Scientist: The target is a dinitrogenase iron-molybdenum cofactor biosynthesis domain-containing protein from Archaeoglobaceae: MKVAIPTDDGKTVSEHFGRARYFYIYGDGAVKLVENPHREHAGRMGHGRGHHGHHEVVELFKKEGVRKVLTFHVGEGMRRNLEDAGIEIEMVKERDIEKLVHGSS

The starting antibody Fv, numbered sequentially along each chain, is: VH: QVQLVQSGAEVKKPGSSVKVSCKASGYSFSILSMEWVRQAPGQGLEWMGIILPIIGKTDYNQRFKGRVTITADESTSTAYMELSSLRSEDTAVYYCARAEDSSSNYLALWGQGTLVTVSS VL: DIVMTQTPLSLSVTPGQPASISCRSSQSLLSDNGNSYLHWYLQKPGQSPQLLIYEGSKRYSGVPDRFSGSGSGTDFTLKISRVEAEDVGVYYCMQTKHLPHTFGQGTKLEIK

Predicted complex (target, then binder):
Amino acid sequence: MKVAIPTDDGKTVSEHFGRARYFYIYGDGAVKLVENPHREHAGRMGHGRGHHGHHEVVELFKKEGVRKVLTFHVGEGMRRNLEDAGIEIEMVKERDIEKLVHGSS
Amino acid sequence: QVQLVQSGAEVKKPGSSVKVSCKASGYSFSILSMEWVRQAPGQGLEWMGIILPIIGKTDYNQRFKGRVTITADESTSTAYMELSSLRSEDTAVYYCARAEDSSSNYLALWGQGTLVTVSS
Amino acid sequence: DIVMTQTPLSLSVTPGQPASISCRSSQSLLSDNGNSYLHWYLQKPGQSPQLLIYEGSKRYSGVPDRFSGSGSGTDFTLKISRVEAEDVGVYYCMQTKHLPHTFGQGTKLEIK
């Protein structure tokens, strides 16, 4: 099982899930940064096919084996898509990714 | 196009160290892990370790018992692998390799290899 | 560590005939989405390894369609429908599901 954290620099949690440049993905001792496919659509109006950009993120998480996200915030549409895909959402207050991954130090 | 260019062949004595460089060209792979693999003459491929350059996180094959140190310099897009306390069985071609993009989990890009010969 | 076992270790094939190489892992390489963290490489004489098949069955860009991969979980097969002279070299399977990443022993393919 792997966990994803939205980030712009690989070190700190992004303030907004959908506009983050990357996802920090960890599990089984492995760490990976992947580009957020929805980032290329930042600022798009959400009309038309509804959840199109959210679909790309969910498909990425399915491909990577992500079952849980740690985030400061997540929009209602993205929250619904993640939950519908069986991906747990944990809201966090800690900004330092290394502290989140390894617990308090 | 993206290329991984490694430093040249080296001849070393037992007990010394070697540091092999791997320069990525084309565009930045700071968010892409770089992996190191070696191959002794006539033998198979052996995974040595990995680094994620943007945060400096490493993991090593425990078979090397702490003799391997992998580093990266983002300003020059160069990864380094240092193997210490060299033995004759460390004679091998050393490769750097990485994924093609951030969504991939396989080694699509390989350096040309660096022969390290350890002999008395 | 995940142990990767290739069979056969050596293969001699008449040009134009098929070839098949097996790779077995000591643990399942299946991801939650059904992809396998199993990849196939060819190392031609004097060259770096080159990727042929990724995620069990997906052909890498530029790889001829006579190469195919199949299998899931722990048992994987690389097939060459018609072997050509340029296919000579050593074939490796590799798992990337767990650290350390590990390779099979290699299968040397020669032309008869």

All structures and outcomes here are a model's predictions, plausible but unconfirmed by measurement.

Is it correct to say that heavy-chain S103->K is predicted to outperform the starting design in binding the target?

Colleague: Incorrect; predicted performance is on par. Serine only grazes target K32, K63 and E64, and lysine does the same, forming no salt bridge with the glutamate. The serine stays.

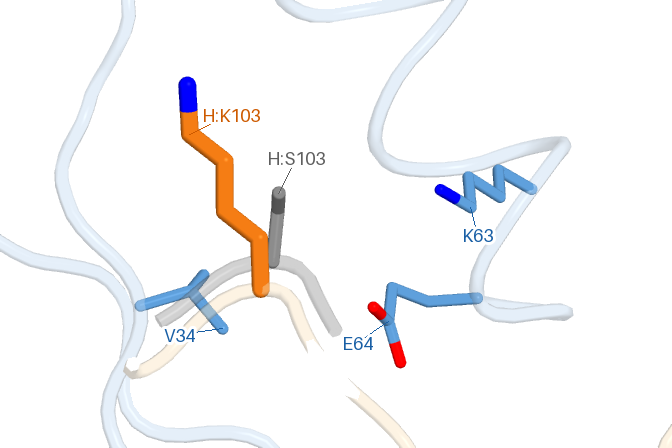
Heavy-chain S103->K is shown with target V34, K63 and E64, with the old side chain gray, the new one orange and target residues blue. Each close-up shows one of several predicted models, with close polar atoms joined by dashes; some don't hold up in repeat predictions, and the text doesn't count them.

Scientist: For heavy-chain I55->P / light-chain D32->E, which way does binding move?

Colleague: Downward: predicted binding deteriorates. In the starting design, heavy-chain I55 in CDR-H2 rests against target G10 and K11, and light-chain D32 in CDR-L1 against target R67. The mutant cannot be placed reliably on the target, so its contacts are unknown. Proline may distort its loop, but either mutation could be responsible, and neither is kept.

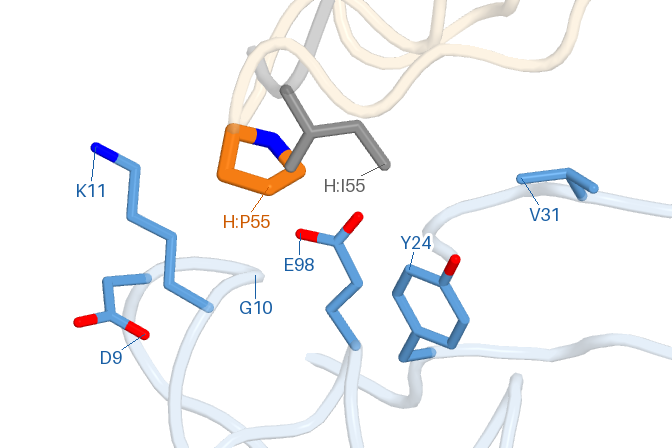
Heavy-chain I55->P is shown with target G10, K11 and Y24.

Scientist: Does heavy-chain S103->T improve binding?

Colleague: No, it is predicted to be roughly neutral. Threonine adds a glancing contact with target V34 to this CDR-H3 position's loose contacts, and light-chain Y37 settles against target K2. That apparently counts for little, and the starting design stands.

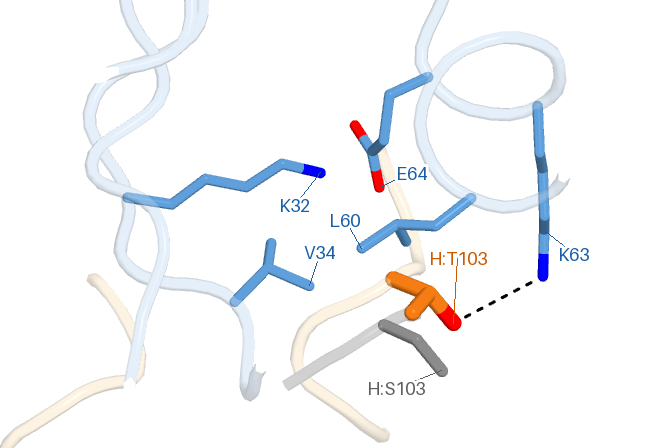
Heavy-chain S103->T is shown with target K32, V34, K63 and E64.

Scientist: Is it correct that heavy-chain I55->A / light-chain S36->N outperforms the starting design?

Colleague: Correct; it is predicted to bind better and becomes the best design so far. Alanine keeps the contact with target G10 and gives up K11. Nearby, heavy-chain L52 gains target Y24 and L33, while light-chain N33 gains target G65. A smaller side chain may let CDR-H2 sit closer. Light-chain position 36 has no lasting target contact before or after, but it could shape its loop, so the credit belongs to the pair.

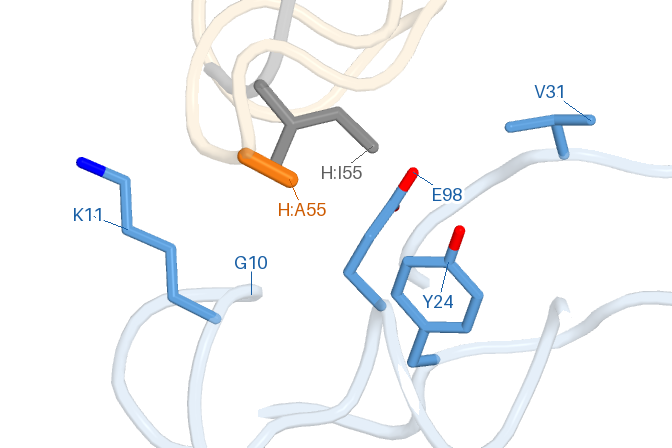
Heavy-chain I55->A is shown with target G10, K11 and Y24.

Scientist: With light-chain D32->N added, in which direction does binding change, if at all?

Colleague: Upward: predicted binding improves, and the mutation is kept. Aspartate forms a salt bridge with target R67. Asparagine gives that up but still lies against the arginine, and its amide, a donor that aspartate lacks, hydrogen-bonds to the backbone of target G65. Target D28 also gains a hydrogen bond from light-chain S31 and a salt bridge with light-chain K97. Removing a negative charge plausibly eases the approach to that acidic residue.

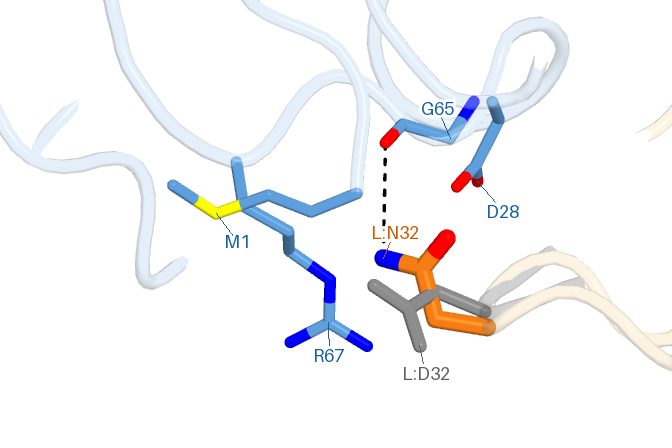
Light-chain D32->N is shown with target M1, D28, G65 and R67.

Scientist: Does heavy-chain I54->M improve binding over that design?

Colleague: Yes, according to the predictions, and it is carried forward. Isoleucine in CDR-H2 contacts target D9 and L33; methionine keeps both and reaches target Y22. Its longer, flexible, nonpolar side chain seems suited to the surface formed by the ring and the leucine. Elsewhere, light-chain N32 gains target M1, and light-chain Y37 gains target D28.

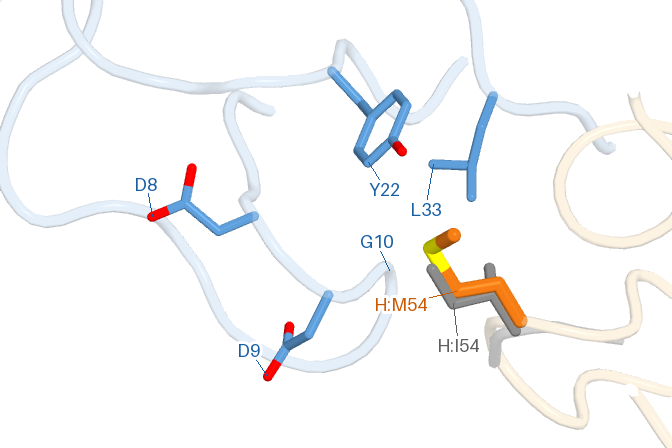
Heavy-chain I54->M is shown with target D9, Y22 and L33.

Scientist: In this new background, is it correct that heavy-chain S103->T outperforms the best design so far?

Colleague: Incorrect; predicted binding is on par, so serine stays. Threonine brushes target K63 as well as K32 and E64. A backbone hydrogen bond between heavy-chain I31 and target L33 is lost, along with light-chain contacts to target M1 and G65, without a clear net cost.

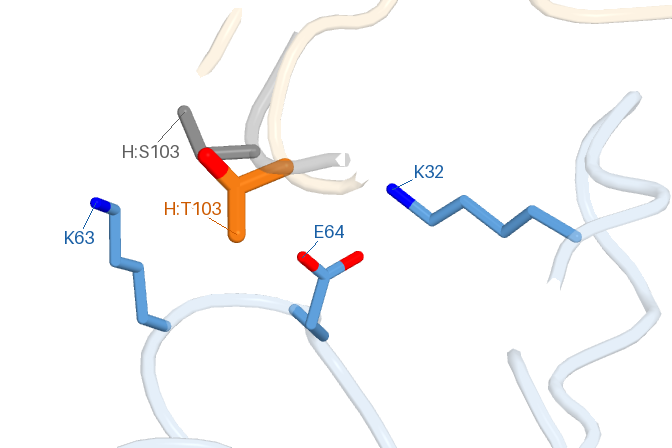
Heavy-chain S103->T is shown with target K32, K63 and E64.

Scientist: For light-chain S31->Q, what is the direction of any change?

Colleague: There is no clear change in predicted binding. Glutamine preserves serine's hydrogen bond to target D28 and also leans against that residue. However, light-chain Y37 loses its contact there, and CDR-L1 loses contacts with target M1 and G65. The gains and losses may cancel, and serine remains.

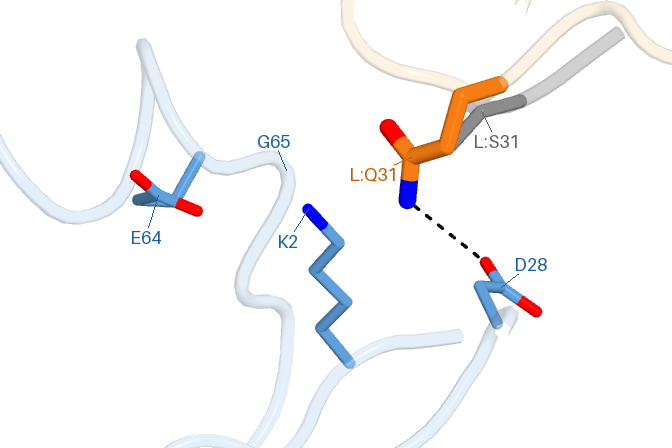
Light-chain S31->Q is shown with target K2, D28 and G65.

Scientist: Does heavy-chain S103->T / light-chain N35->Y improve binding?

Colleague: No, the prediction is roughly neutral, and neither is kept. Threonine skims more of the target than serine does, including V34 and L60. Tyrosine just reaches target K63, where asparagine has no stable contact. Heavy-chain K57 gains a salt bridge with target E98, but losses elsewhere include the backbone bond from heavy-chain I31 to target L33.

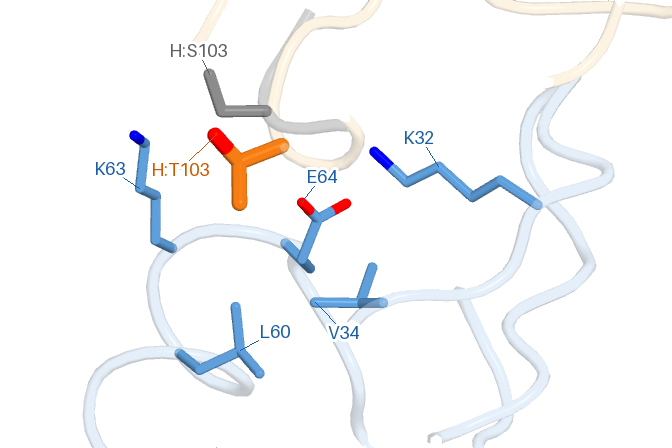
Heavy-chain S103->T is shown with target K32, V34, L60, K63 and E64.

Scientist: Is it correct to say that heavy-chain M54->Q outperforms the best design so far?

Colleague: Incorrect; it is predicted to underperform. Glutamine retains the contacts with target D9 and L33 and adds a hydrogen bond to the D9 backbone, but it loses target Y22. Isoleucine also misses that ring and also trails methionine, which suggests that nonpolar contact with it is worth more than the new bond. Methionine stays.

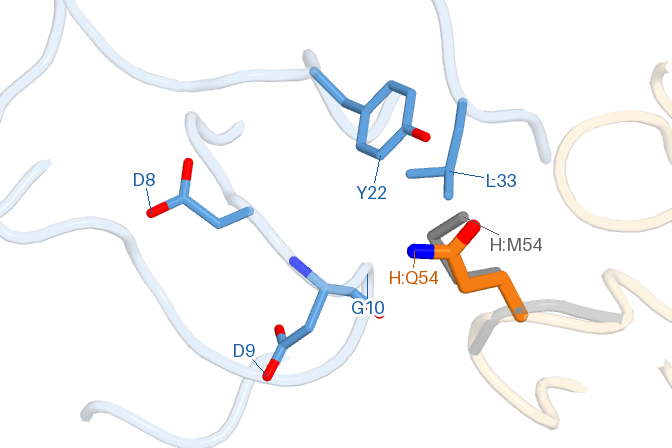
Heavy-chain M54->Q is shown with target D9, Y22 and L33.

Scientist: Which way does binding go with heavy-chain S33->I / S102->W?

Colleague: Sharply downward in the predictions, so both are dropped. Heavy-chain S33 in CDR-H1 hydrogen-bonds to the backbone of target V31, whereas isoleucine can only rest against that residue. In CDR-H3, tryptophan keeps serine's backbone bond to target K32 and contact with V34, and adds target L60. Heavy-chain K57 gains a salt bridge with target E98, but heavy-chain I31 loses its backbone bond to target L33. The extra bulk may disturb bonding along this target strand, though the two mutations cannot be separated.

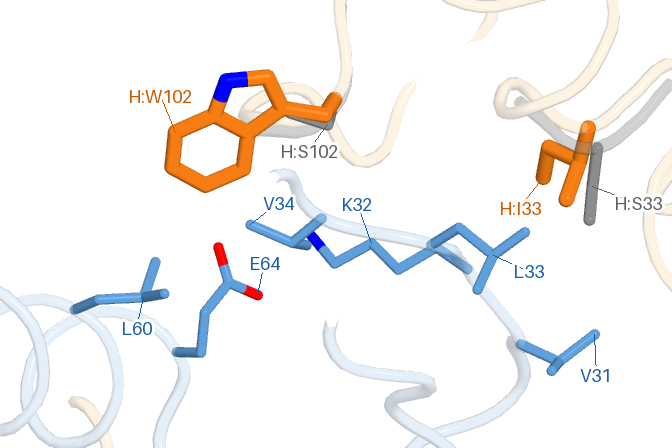
Heavy-chain S33->I / S102->W is shown with target V31, K32, L33, V34 and L60.

Scientist: Does heavy-chain A55->E improve binding?

Colleague: No, it makes predicted binding much worse. Glutamate keeps alanine's contact with target G10 and hydrogen-bonds to target Y24. Heavy-chain N105 also gains a bond to target K32, while light-chain N32 loses target M1. These contacts do not explain so large a drop. Partly burying a charge, or bringing it near target E98, may be costly. Alanine stays.

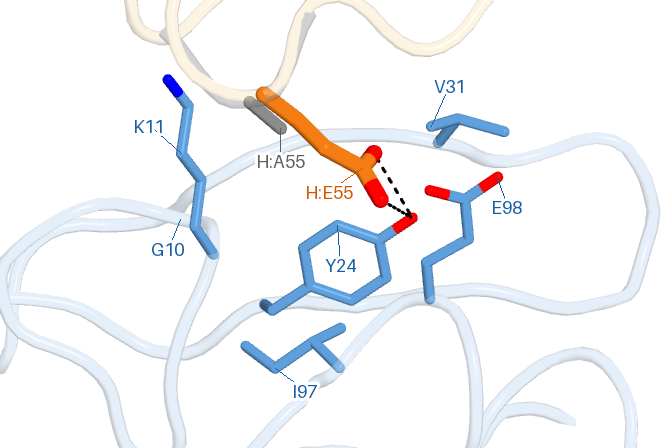
Heavy-chain A55->E is shown with target G10, Y24 and E98.

Scientist: Is it correct that heavy-chain D101->S / light-chain S31->G outperforms the best design so far?

Colleague: Incorrect; the two designs are predicted to be on par. Glycine removes the light-chain hydrogen bond from position 31 to target D28. The new heavy-chain serine makes a backbone hydrogen bond to target K32, where aspartate has no lasting contact, and heavy-chain S103 and N105 gain bonds to target K2 and D28, respectively. CDR-H3 may be compensating for the loss in CDR-L1. Neither mutation is kept.

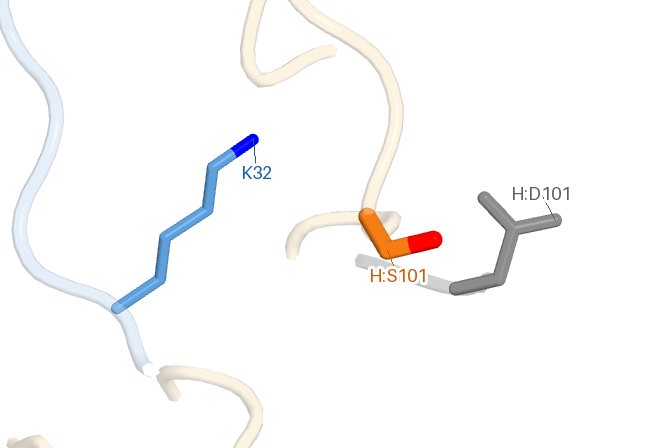
Heavy-chain D101->S is shown with target K32.

Scientist: For heavy-chain S102->I / light-chain L99->Q, what is the direction of any change?

Colleague: Downward: predicted binding deteriorates greatly, and both are discarded. Isoleucine retains serine's contacts with target K32 and V34. In CDR-L3, glutamine lies against target G29 as leucine does, and adds a hydrogen bond to its backbone. The contacts reveal neither the cause nor which mutation is responsible.

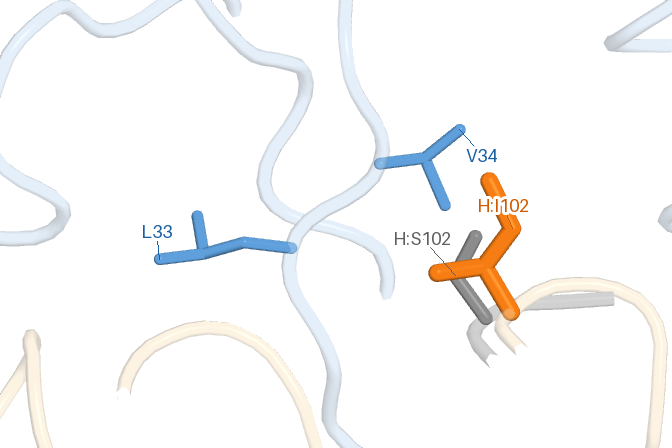
Heavy-chain S102->I is shown with target L33 and V34.

Scientist: Does light-chain L99->S improve binding?

Colleague: No, predicted binding is far worse, so leucine stays. Leucine covers target G29, while serine makes no stable contact. Light-chain K97 also loses its salt bridge with target D28, and light-chain N32 loses target M1. Glycine leaves the backbone exposed, and a sizeable nonpolar side chain lying across it may hold CDR-L3 in place.

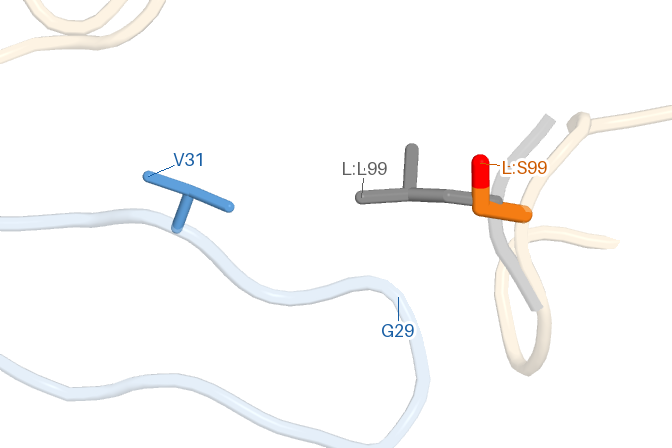
Light-chain L99->S is shown with target G29 and V31.

Scientist: Is it correct to say that the light-chain T96->F / H101->Q mutant outperforms the best design so far?

Colleague: Incorrect; it is predicted to underperform by a wide margin. Phenylalanine, like threonine, only grazes target D28 and G29, while glutamine loses histidine's hydrogen bond to the target G29 backbone. Despite some heavy-chain gains, the bonds from light-chain S31 to target D28 and from heavy-chain I31 to target L33 also disappear. Losing histidine, adding bulk or both could be the cause, and neither mutation is kept.

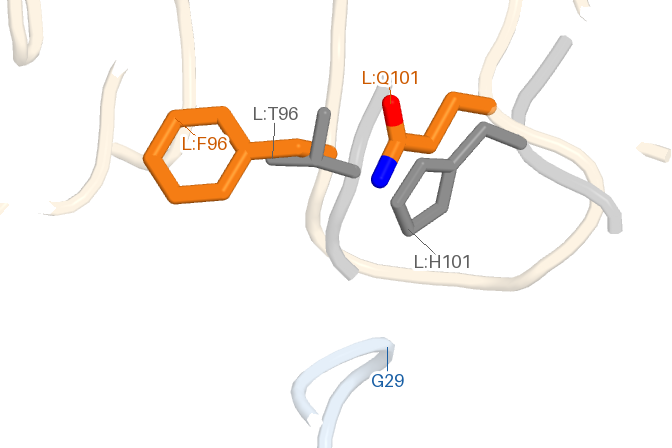
Light-chain T96->F / H101->Q is shown with target G29.

Scientist: Which way, if any, does heavy-chain S102->G move binding?

Colleague: Downward: predicted binding weakens, and serine stays. Serine makes a backbone hydrogen bond to target K32 and rests against target V34; glycine loses both and merely brushes the lysine. Glycine can form backbone bonds too, so its flexibility may be letting CDR-H3 slip out of position.

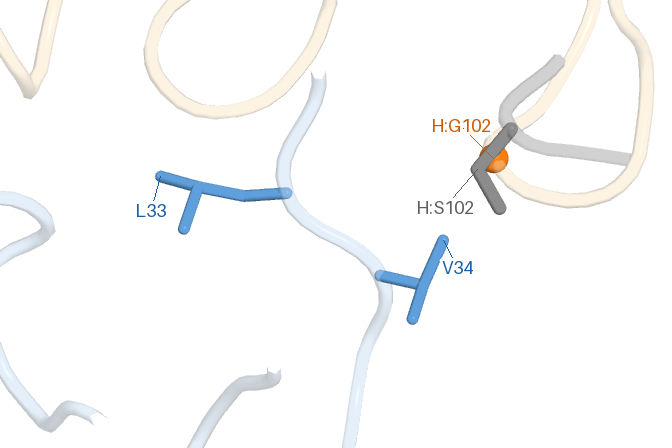
Heavy-chain S102->G is shown with target L33 and V34.

Scientist: Which design is best overall?

Colleague: The one carrying heavy-chain I54->M / I55->A and light-chain D32->N / S36->N. It is predicted to bind far better than the starting design, with a confidently modelled interface. Its sequence is: VH: QVQLVQSGAEVKKPGSSVKVSCKASGYSFSILSMEWVRQAPGQGLEWMGIILPMAGKTDYNQRFKGRVTITADESTSTAYMELSSLRSEDTAVYYCARAEDSSSNYLALWGQGTLVTVSS VL: DIVMTQTPLSLSVTPGQPASISCRSSQSLLSNNGNNYLHWYLQKPGQSPQLLIYEGSKRYSGVPDRFSGSGSGTDFTLKISRVEAEDVGVYYCMQTKHLPHTFGQGTKLEIK

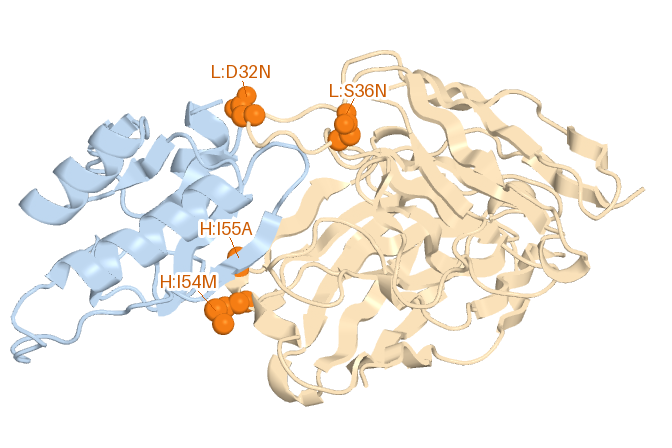
The whole final complex is shown with the target pale blue, the binder pale orange and the side chains that differ from the start as orange spheres.

Scientist: What does this target want from a binder?

Colleague: The predictions favor a heavy chain that hydrogen-bonds along the target strand from V31 to V34, using heavy-chain I31, S33 and S102. Beside it, nonpolar heavy-chain L52 and M54 cover target Y22, Y24 and L33, with a small, uncharged residue at heavy-chain 55 against target G10.

On the light chain, they favor a neutral amide at position 32 near target M1 and R67, with light-chain N33 and Y37 bonding to target K63 and K2, respectively. The target's D28–G29 loop is held by light-chain S31, positively charged K97, nonpolar L99 and hydrogen-bonding H101.

They disfavor glutamine at heavy-chain 54, glutamate at heavy-chain 55, glycine at heavy-chain 102 and serine at light-chain 99. Bulk at heavy-chain 33 or 102 is suspect too, though that evidence comes only from paired mutations. Heavy-chain 103 and light-chain 31 tolerate the changes tried without benefit. An extra hydrogen bond alone is a poor guide here, since several mutants gain one and are still predicted to bind worse.